Designing a minibinder against a YtxH domain-containing protein

An arginine stands out at this site, offering a positive charge and a long aliphatic stem beside helices rich in leucine and valine. It belongs to the target, a YtxH domain-containing protein from Candidatus Magasanikbacteria. The binder is a 65-residue, three-helix miniprotein.

Target sequence: MGKFNKGVVLGGVLGAALVWLNTTTKGKEYRSKLVDHAAEVYERVKQEVQESGAMEKMNRNKYVALVKKTVDKYAIENDMAQNVKNMLVRLLSSQWTTFKKEIKK

Starting binder: QSERAIAFAKLIEMALNEDKLDEAFDYAEQLADELEDSEDEEDEEIAKAITELKIQLLTQMLANQ

Co-folded model of the target and the binder:
Amino acid sequence: MGKFNKGVVLGGVLGAALVWLNTTTKGKEYRSKLVDHAAEVYERVKQEVQESGAMEKMNRNKYVALVKKTVDKYAIENDMAQNVKNMLVRLLSSQWTTFKKEIKK
Amino acid sequence: QSERAIAFAKLIEMALNEDKLDEAFDYAEQLADELEDSEDEEDEEIAKAITELKIQLLTQMLANQ
Repeated sequence: MGKFNKGVVLGGVLGAALVWLNTTTKGKEYRSKLVDHAAEVYERVKQEVQESGAMEKMNRNKYVALVKKTVDKYAIENDMAQNVKNMLVRLLSSQWTTFKKEIKK
Repeated sequence: QSERAIAFAKLIEMALNEDKLDEAFDYAEQLADELEDSEDEEDEEIAKAITELKIQLLTQMLANQ
């Protein structure tokens, strides 16, 4: 803690975790599917906020609500299994800080 | 700030050692929140790694179902 900087400790833990998780064969298949869906929904959410002019009044709760609404529509369009839908909502809801930075640029 | 971030990183490690993927994801989200306003280049790279970790945790949870 004392002499170690934050980056060395965090990078070490995150690196080890990523290596450990990468050993599962099924994880790679589900990763590609989840990432593709997440990217598409994220862009839809961003476009909705930009078109509505709501960027200045956006907060975490409004963002999460919009994510859920957008995923609901996307899941129907893509005949998405409920467990995949739930993970998509969870991932995108956790990305508020990334989203906030992007809409303020 | 730094102490809280390091604590969340240790909680991620502990959760993974106990195969508690849901808890690891929640701690990863909290770690990302701790780095929210940092403009430090190292913290930005850490934030990207956290996003990758969250993705891999969710894909593993899907594979377990």

All structures and effects on binding here are computed predictions, not measurements. Every change is made to the binder, and each design is built on and compared with the best so far, the incumbent.

Q: In helix 1, E13 grazes target V13; in helix 3, L53 rests against target L18. Does E13->L/L53->V reduce binding?

A: No, it increases predicted binding, and this design becomes the incumbent. Binder L13 lies across target V13, A16 and A17, while V53 keeps the L18 contact. Replacing a charge with leucine plausibly suits this nonpolar patch, though either change could be responsible.

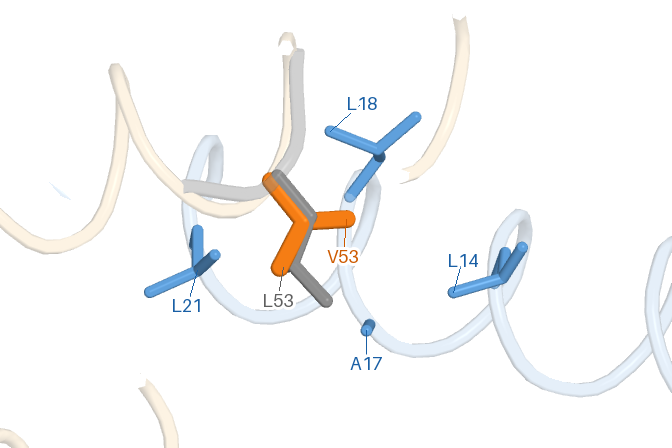
L53->V beside target L14, A17, L18 and L21, with the old side chain gray, the new one orange and target residues blue. In every panel, a dashed line is a polar contact in that particular model; some don't hold up in repeat predictions, and the text doesn't count them.

Q: In helix 1, L16 touches target A17, W20 and L21, and N17 just reaches W20. Is L16->V/N17->R worth pursuing for binding?

A: Yes, it is predicted to bind better, and both changes carry forward. V16 keeps W20 and L21, and R17 settles against W20. Arginine's long, flat-ended side chain suits an aromatic ring, which may explain the gain, but the two changes are not separated.

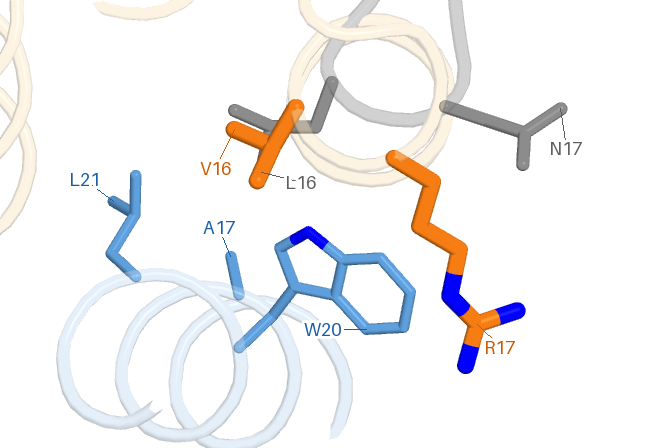
L16->V/N17->R with target A17, W20 and L21.

Q: Near the end of helix 3, Q60 hydrogen-bonds to target T25 and A63 touches target Y30. True or false: Q60->V/A63->P would boost affinity.

A: False; predicted affinity falls sharply, and the incumbent stays. V60 only skims target L21 and T24, and P63 meets target N83 instead of Y30. Valine's side chain cannot hydrogen-bond and proline tends to disrupt helices, so either could be costly.

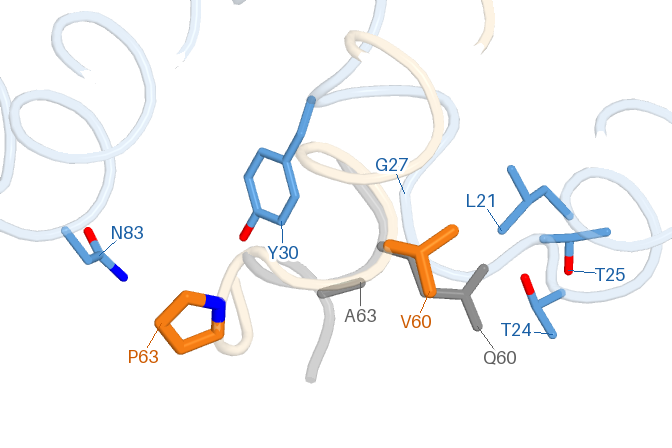
Q60->V/A63->P near target L21, T24, T25, Y30 and N83.

Q: A49, in helix 3, makes only faint contact with target L14 and L18. Does A49->Q enhance binding?

A: No, predicted binding is essentially unaltered, and the change is dropped. Glutamine reaches L14 more fully, but a polar-tipped side chain probably gains little against leucine.

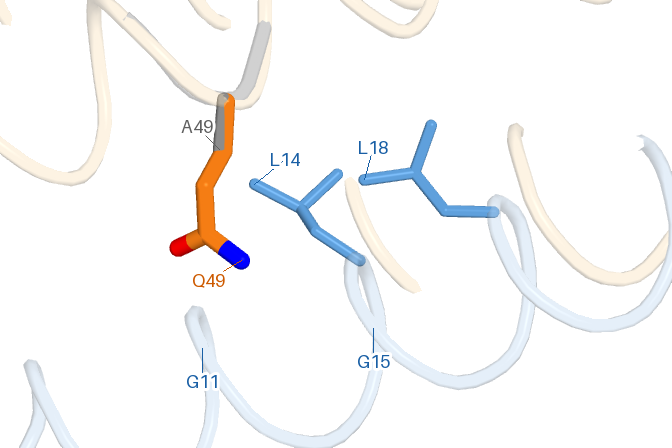
A49->Q with target G11, L14, G15 and L18.

Q: In helix 3, E52 touches target L18 and forms a salt bridge with target R31, while I55 nestles among target R31, V35 and L91. Does E52->L/I55->T reduce binding?

A: Yes, predicted binding drops steeply, so neither is kept. L52 retains L18 but cannot pair with R31, and the smaller, more polar T55 hardly reaches its neighbours. The lost charge pair and the underfilled hydrophobic pocket are both plausible causes.

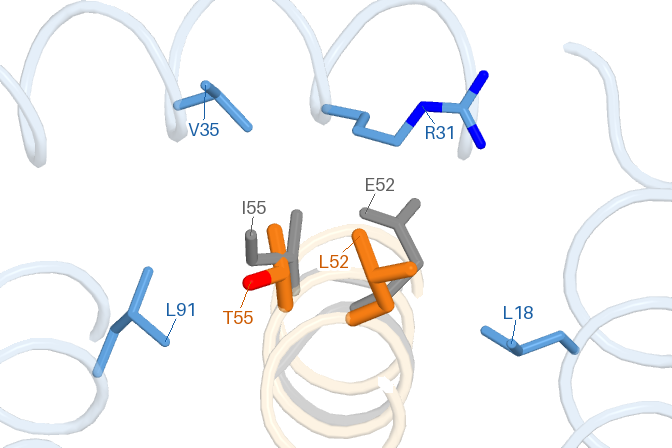
E52->L/I55->T with target L18, R31, V35 and L91.

Q: E29, in helix 2, leans on target S94, and V53 sits against target L18. Is E29->I/V53->Y worth pursuing?

A: No, it is expected to bind far worse and is set aside. I29 still meets S94. Y53 spreads over target L14, A17 and L18 and hydrogen-bonds to the L14 backbone, while binder A5 loses target L10. Despite its added contacts, the ring may wedge the helices apart, though I29 could contribute.

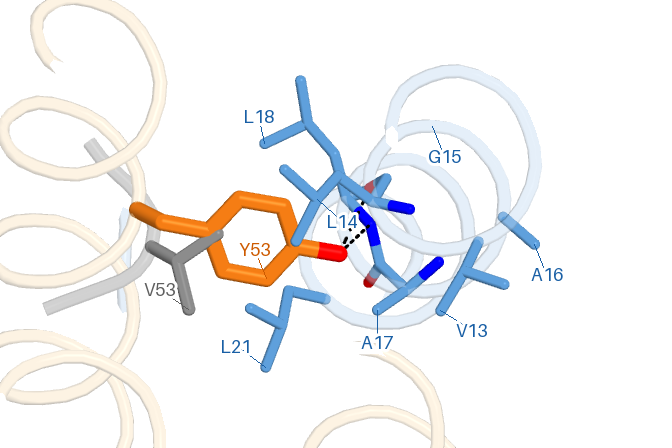
V53->Y beside target L14, A17, L18 and L21.

Q: A5, in helix 1, touches target L10, and L58, in helix 3, lies against target M87, R90 and L91. True or false: A5->Y/L58->F would boost affinity.

A: False; computed affinity is much lower, and the incumbent stands. The complex cannot be placed reliably, so there are no new contacts to interpret. Crowding by either aromatic ring is only a guess.

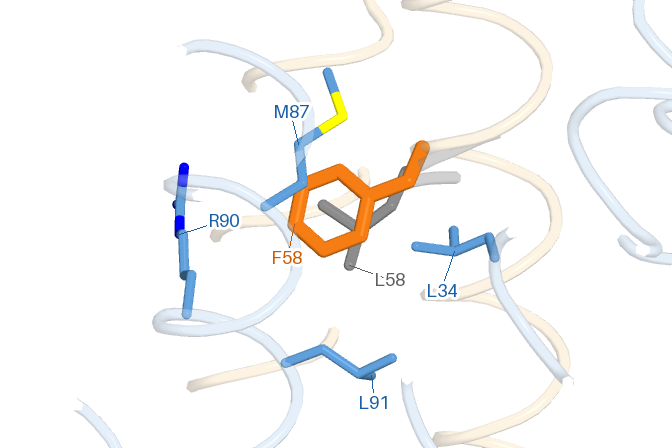
L58->F with target L34, M87, R90 and L91.

Q: S38, in the loop after helix 2, hydrogen-bonds to the target at K101 through a backbone contact, and L58 adjoins target M87, R90 and L91. Does S38->Q/L58->F enhance binding?

A: No, it greatly reduces predicted binding and is discarded. Q38 bonds to target K6 instead, and F58 meets target L34, M87 and L91. Helix 2 contacts rearrange: binder D22 loses its salt bridge to R90, and binder F25 and E29 leave target S94. Both designs with F58 fare badly, suggesting it is too bulky, although neither isolates it.

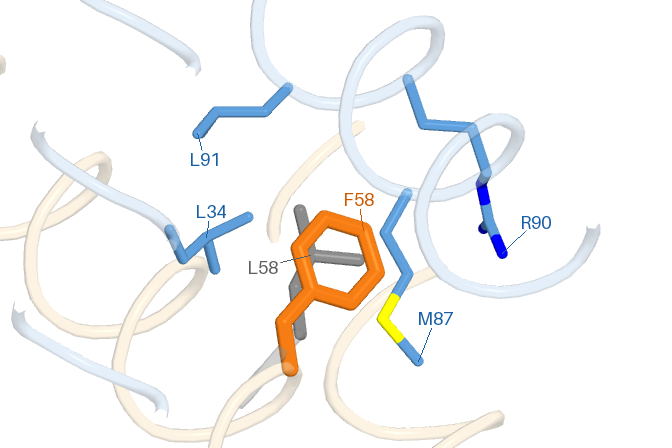
L58->F amid target L34, M87, R90 and L91.

Q: The incumbent's L58 contacts target M87, R90 and L91. Does L58->V reduce binding?

A: No, it increases predicted binding, giving a new incumbent. V58 fits against target L34 and M87. Binder D22 gains a backbone hydrogen bond with R90, and binder Q60 gains one to the backbone of target L21. A compact side chain may let the helices seat more closely, consistent with the poor showing of phenylalanine.

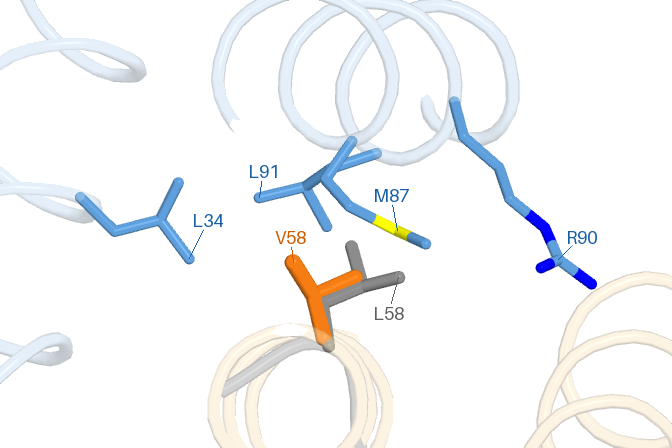
L58->V with target L34, M87, R90 and L91.

Q: R17 lies against target W20, and F25, in helix 2, covers target R90 and S94. Is R17->Q/F25->L worth pursuing?

A: No, modelled binding is far worse, and both are dropped. Q17 still touches W20, but L25 keeps only R90, and binder D22 loses its backbone hydrogen bond there. Each change dismantles an arginine–aromatic pairing, so either may account for the loss.

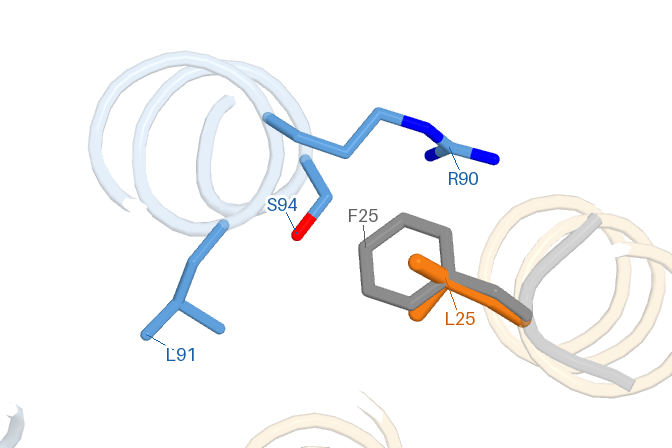
F25->L with target R90, L91 and S94.

Q: A5 touches target L10, while A49 is at the fringe of target L14 and L18. True or false: A5->E/A49->Q would boost affinity.

A: False; predicted affinity stays about level, and the incumbent remains. E5 keeps L10 and adds a salt bridge to target K6, and Q49 reaches L14. Binder D37 loses its salt bridge to target K100, so gains and losses may cancel.

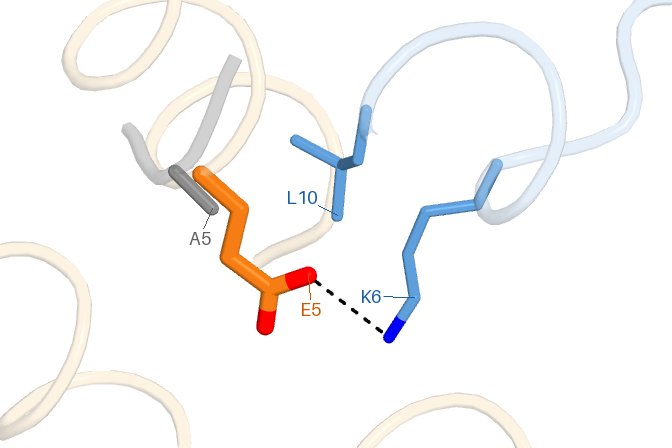
A5->E beside target K6 and L10.

Q: In helix 3, A47 has no lasting contact with the target, and A49 brushes target L14 and L18. Does A47->M/A49->Q enhance binding?

A: No, computed binding hardly moves, and neither is adopted. M47 only grazes target T97, T98 and K101, while Q49 again meets L14. The added length probably buries too little surface to matter.

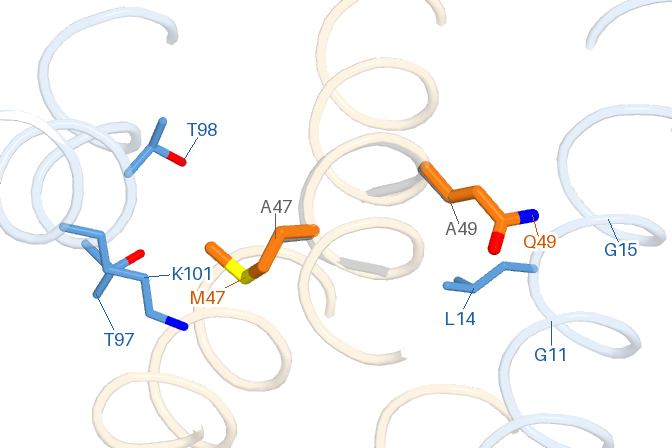
A47->M/A49->Q near target L14, T97, T98 and K101.

Q: A5 sits by target L10, and E29 by target S94. Does A5->E/E29->V reduce binding?

A: No, predicted binding holds, without displacing the incumbent. E5 again pairs with target K6, and V29 scarcely reaches S94. The salt bridge may add little because water competes for both charges.

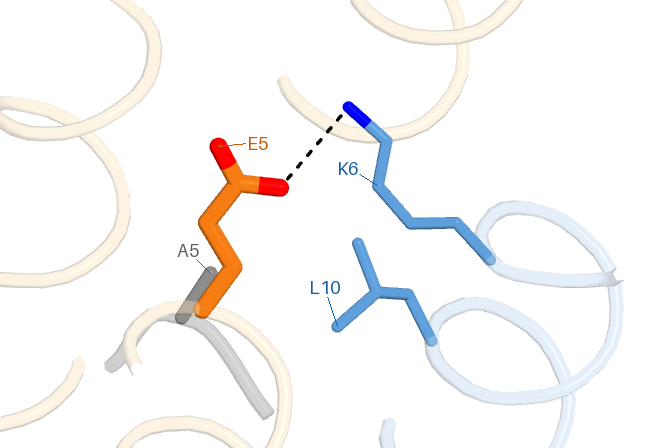
A5->E with target K6 and L10.

Q: E29 rests against target S94. Is E29->V alone worth pursuing?

A: Not for binding; the prediction is about unchanged, so E29 stays. Valine nearly loses S94, suggesting that this contact matters little. That makes Y53 the likelier cause of the earlier E29->I/V53->Y loss, though isoleucine is not tried alone.

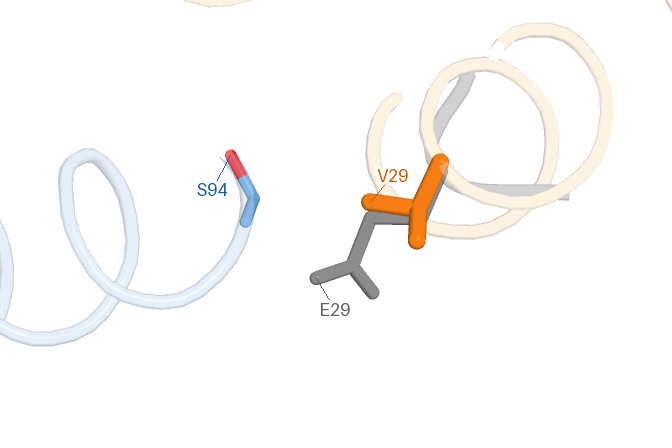
E29->V beside target S94.

Q: In helix 2, E29 touches target S94 and D33 forms a salt bridge with target R60. True or false: E29->V/D33->E would boost affinity.

A: False; expected affinity stays roughly level, and the incumbent is kept. V29 again only skims S94, and E33 preserves the bridge, presumably because flexible R60 accommodates the longer acid.

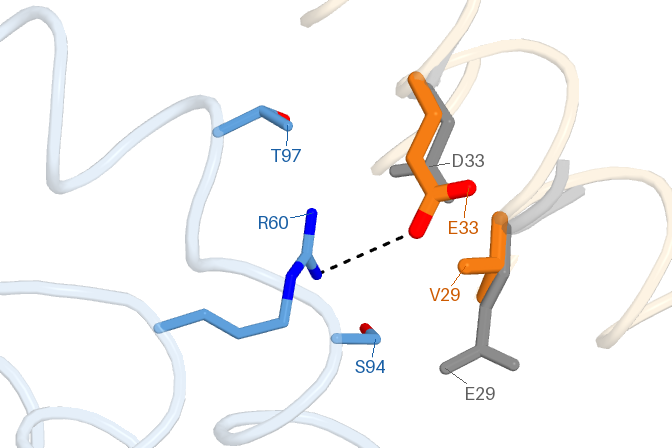
E29->V/D33->E with target R60, S94 and T97.

Q: A5 and, from helix 3, I46 both touch target L10. Does A5->E/I46->T enhance binding?

A: No, predicted binding is much the same, so neither carries forward. E5 bridges to target K6, and T46 still meets L10. Threonine's branched shape may be enough for this contact.

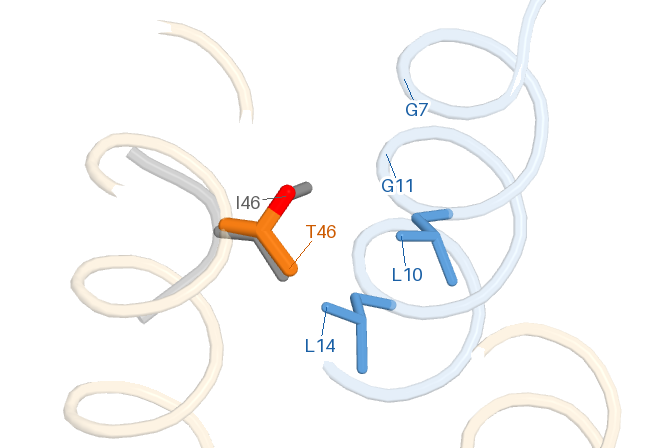
I46->T with target G7, L10, G11 and L14.

Q: K54, in helix 3, lies against target S94 and hydrogen-bonds to its backbone and side chain, as well as to target Q95. Does K54->I reduce binding?

A: Yes, it reduces predicted binding, and lysine stays. I54 makes no persistent target contact. Binder D22 also loses its backbone hydrogen bond with target R90, and binder D26 its salt bridge there. Isoleucine lacks lysine's reach and hydrogen-bond donors, which likely loosens this polar region.

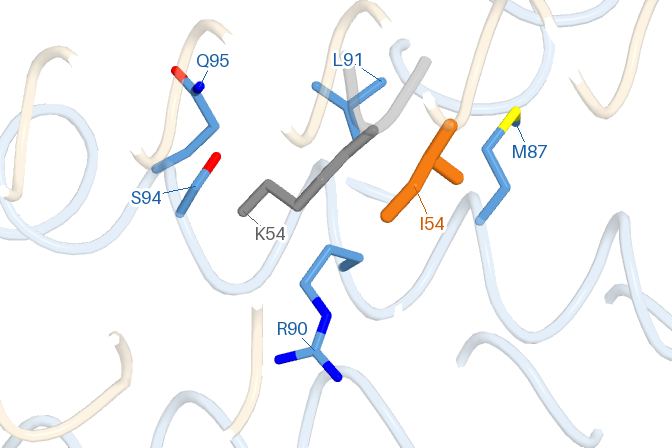
K54->I with target M87, R90, L91, S94 and Q95.

Q: D33 pairs with target R60. Is D33->E alone worth pursuing?

A: Not for binding; it is predicted to be about the same, and D33 remains. Glutamate forms the same salt bridge, so either acid appears to serve.

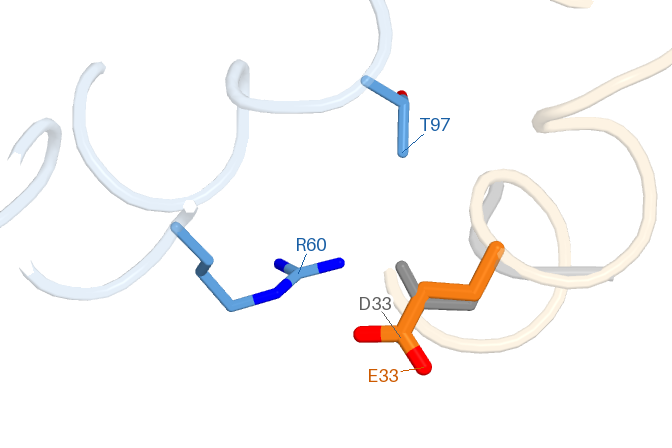
D33->E with target R60 and T97.

The best design overall carries E13->L/L16->V/N17->R/L53->V/L58->V. It is predicted to bind far better than the starting binder, and its interface is modelled with confidence.

Final binder: QSERAIAFAKLILMAVREDKLDEAFDYAEQLADELEDSEDEEDEEIAKAITEVKIQLVTQMLANQ

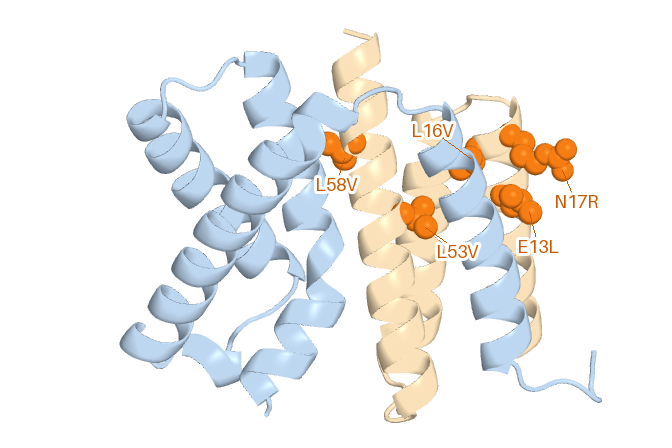
The whole final complex, with the target pale blue, the binder pale orange and side chains that differ from the start as orange spheres.

The predictions favor modestly sized hydrophobic side chains against this target's nonpolar helices. The clearest case is binder V58, facing target L34 and M87. Binder L13 over target V13, A16 and A17, V53 against L18, and V16 and R17 beside W20 also belong to improved designs, though each arrives with a partner change.

They also favor keeping binder K54 to hydrogen-bond with target S94 and Q95. Evidence from paired changes supports binder I55 among target R31, V35 and L91, E52 opposite R31, F25 on R90, and Q60 bonding near L21 and T24. Binder acids D22 and D26 meet the charge of target R90, and either acid at binder position 33 serves target R60.

The substitutions tried at binder positions 46, 47 and 49, along with E5 and V29, bring no predicted gain even when they add contacts. The predictions argue against aromatic bulk at 53 or 58, against stripping polar partners from 52, 54 or 60, and against threonine at 55 or proline at 63; of these, only the loss at 54 is shown by a single change.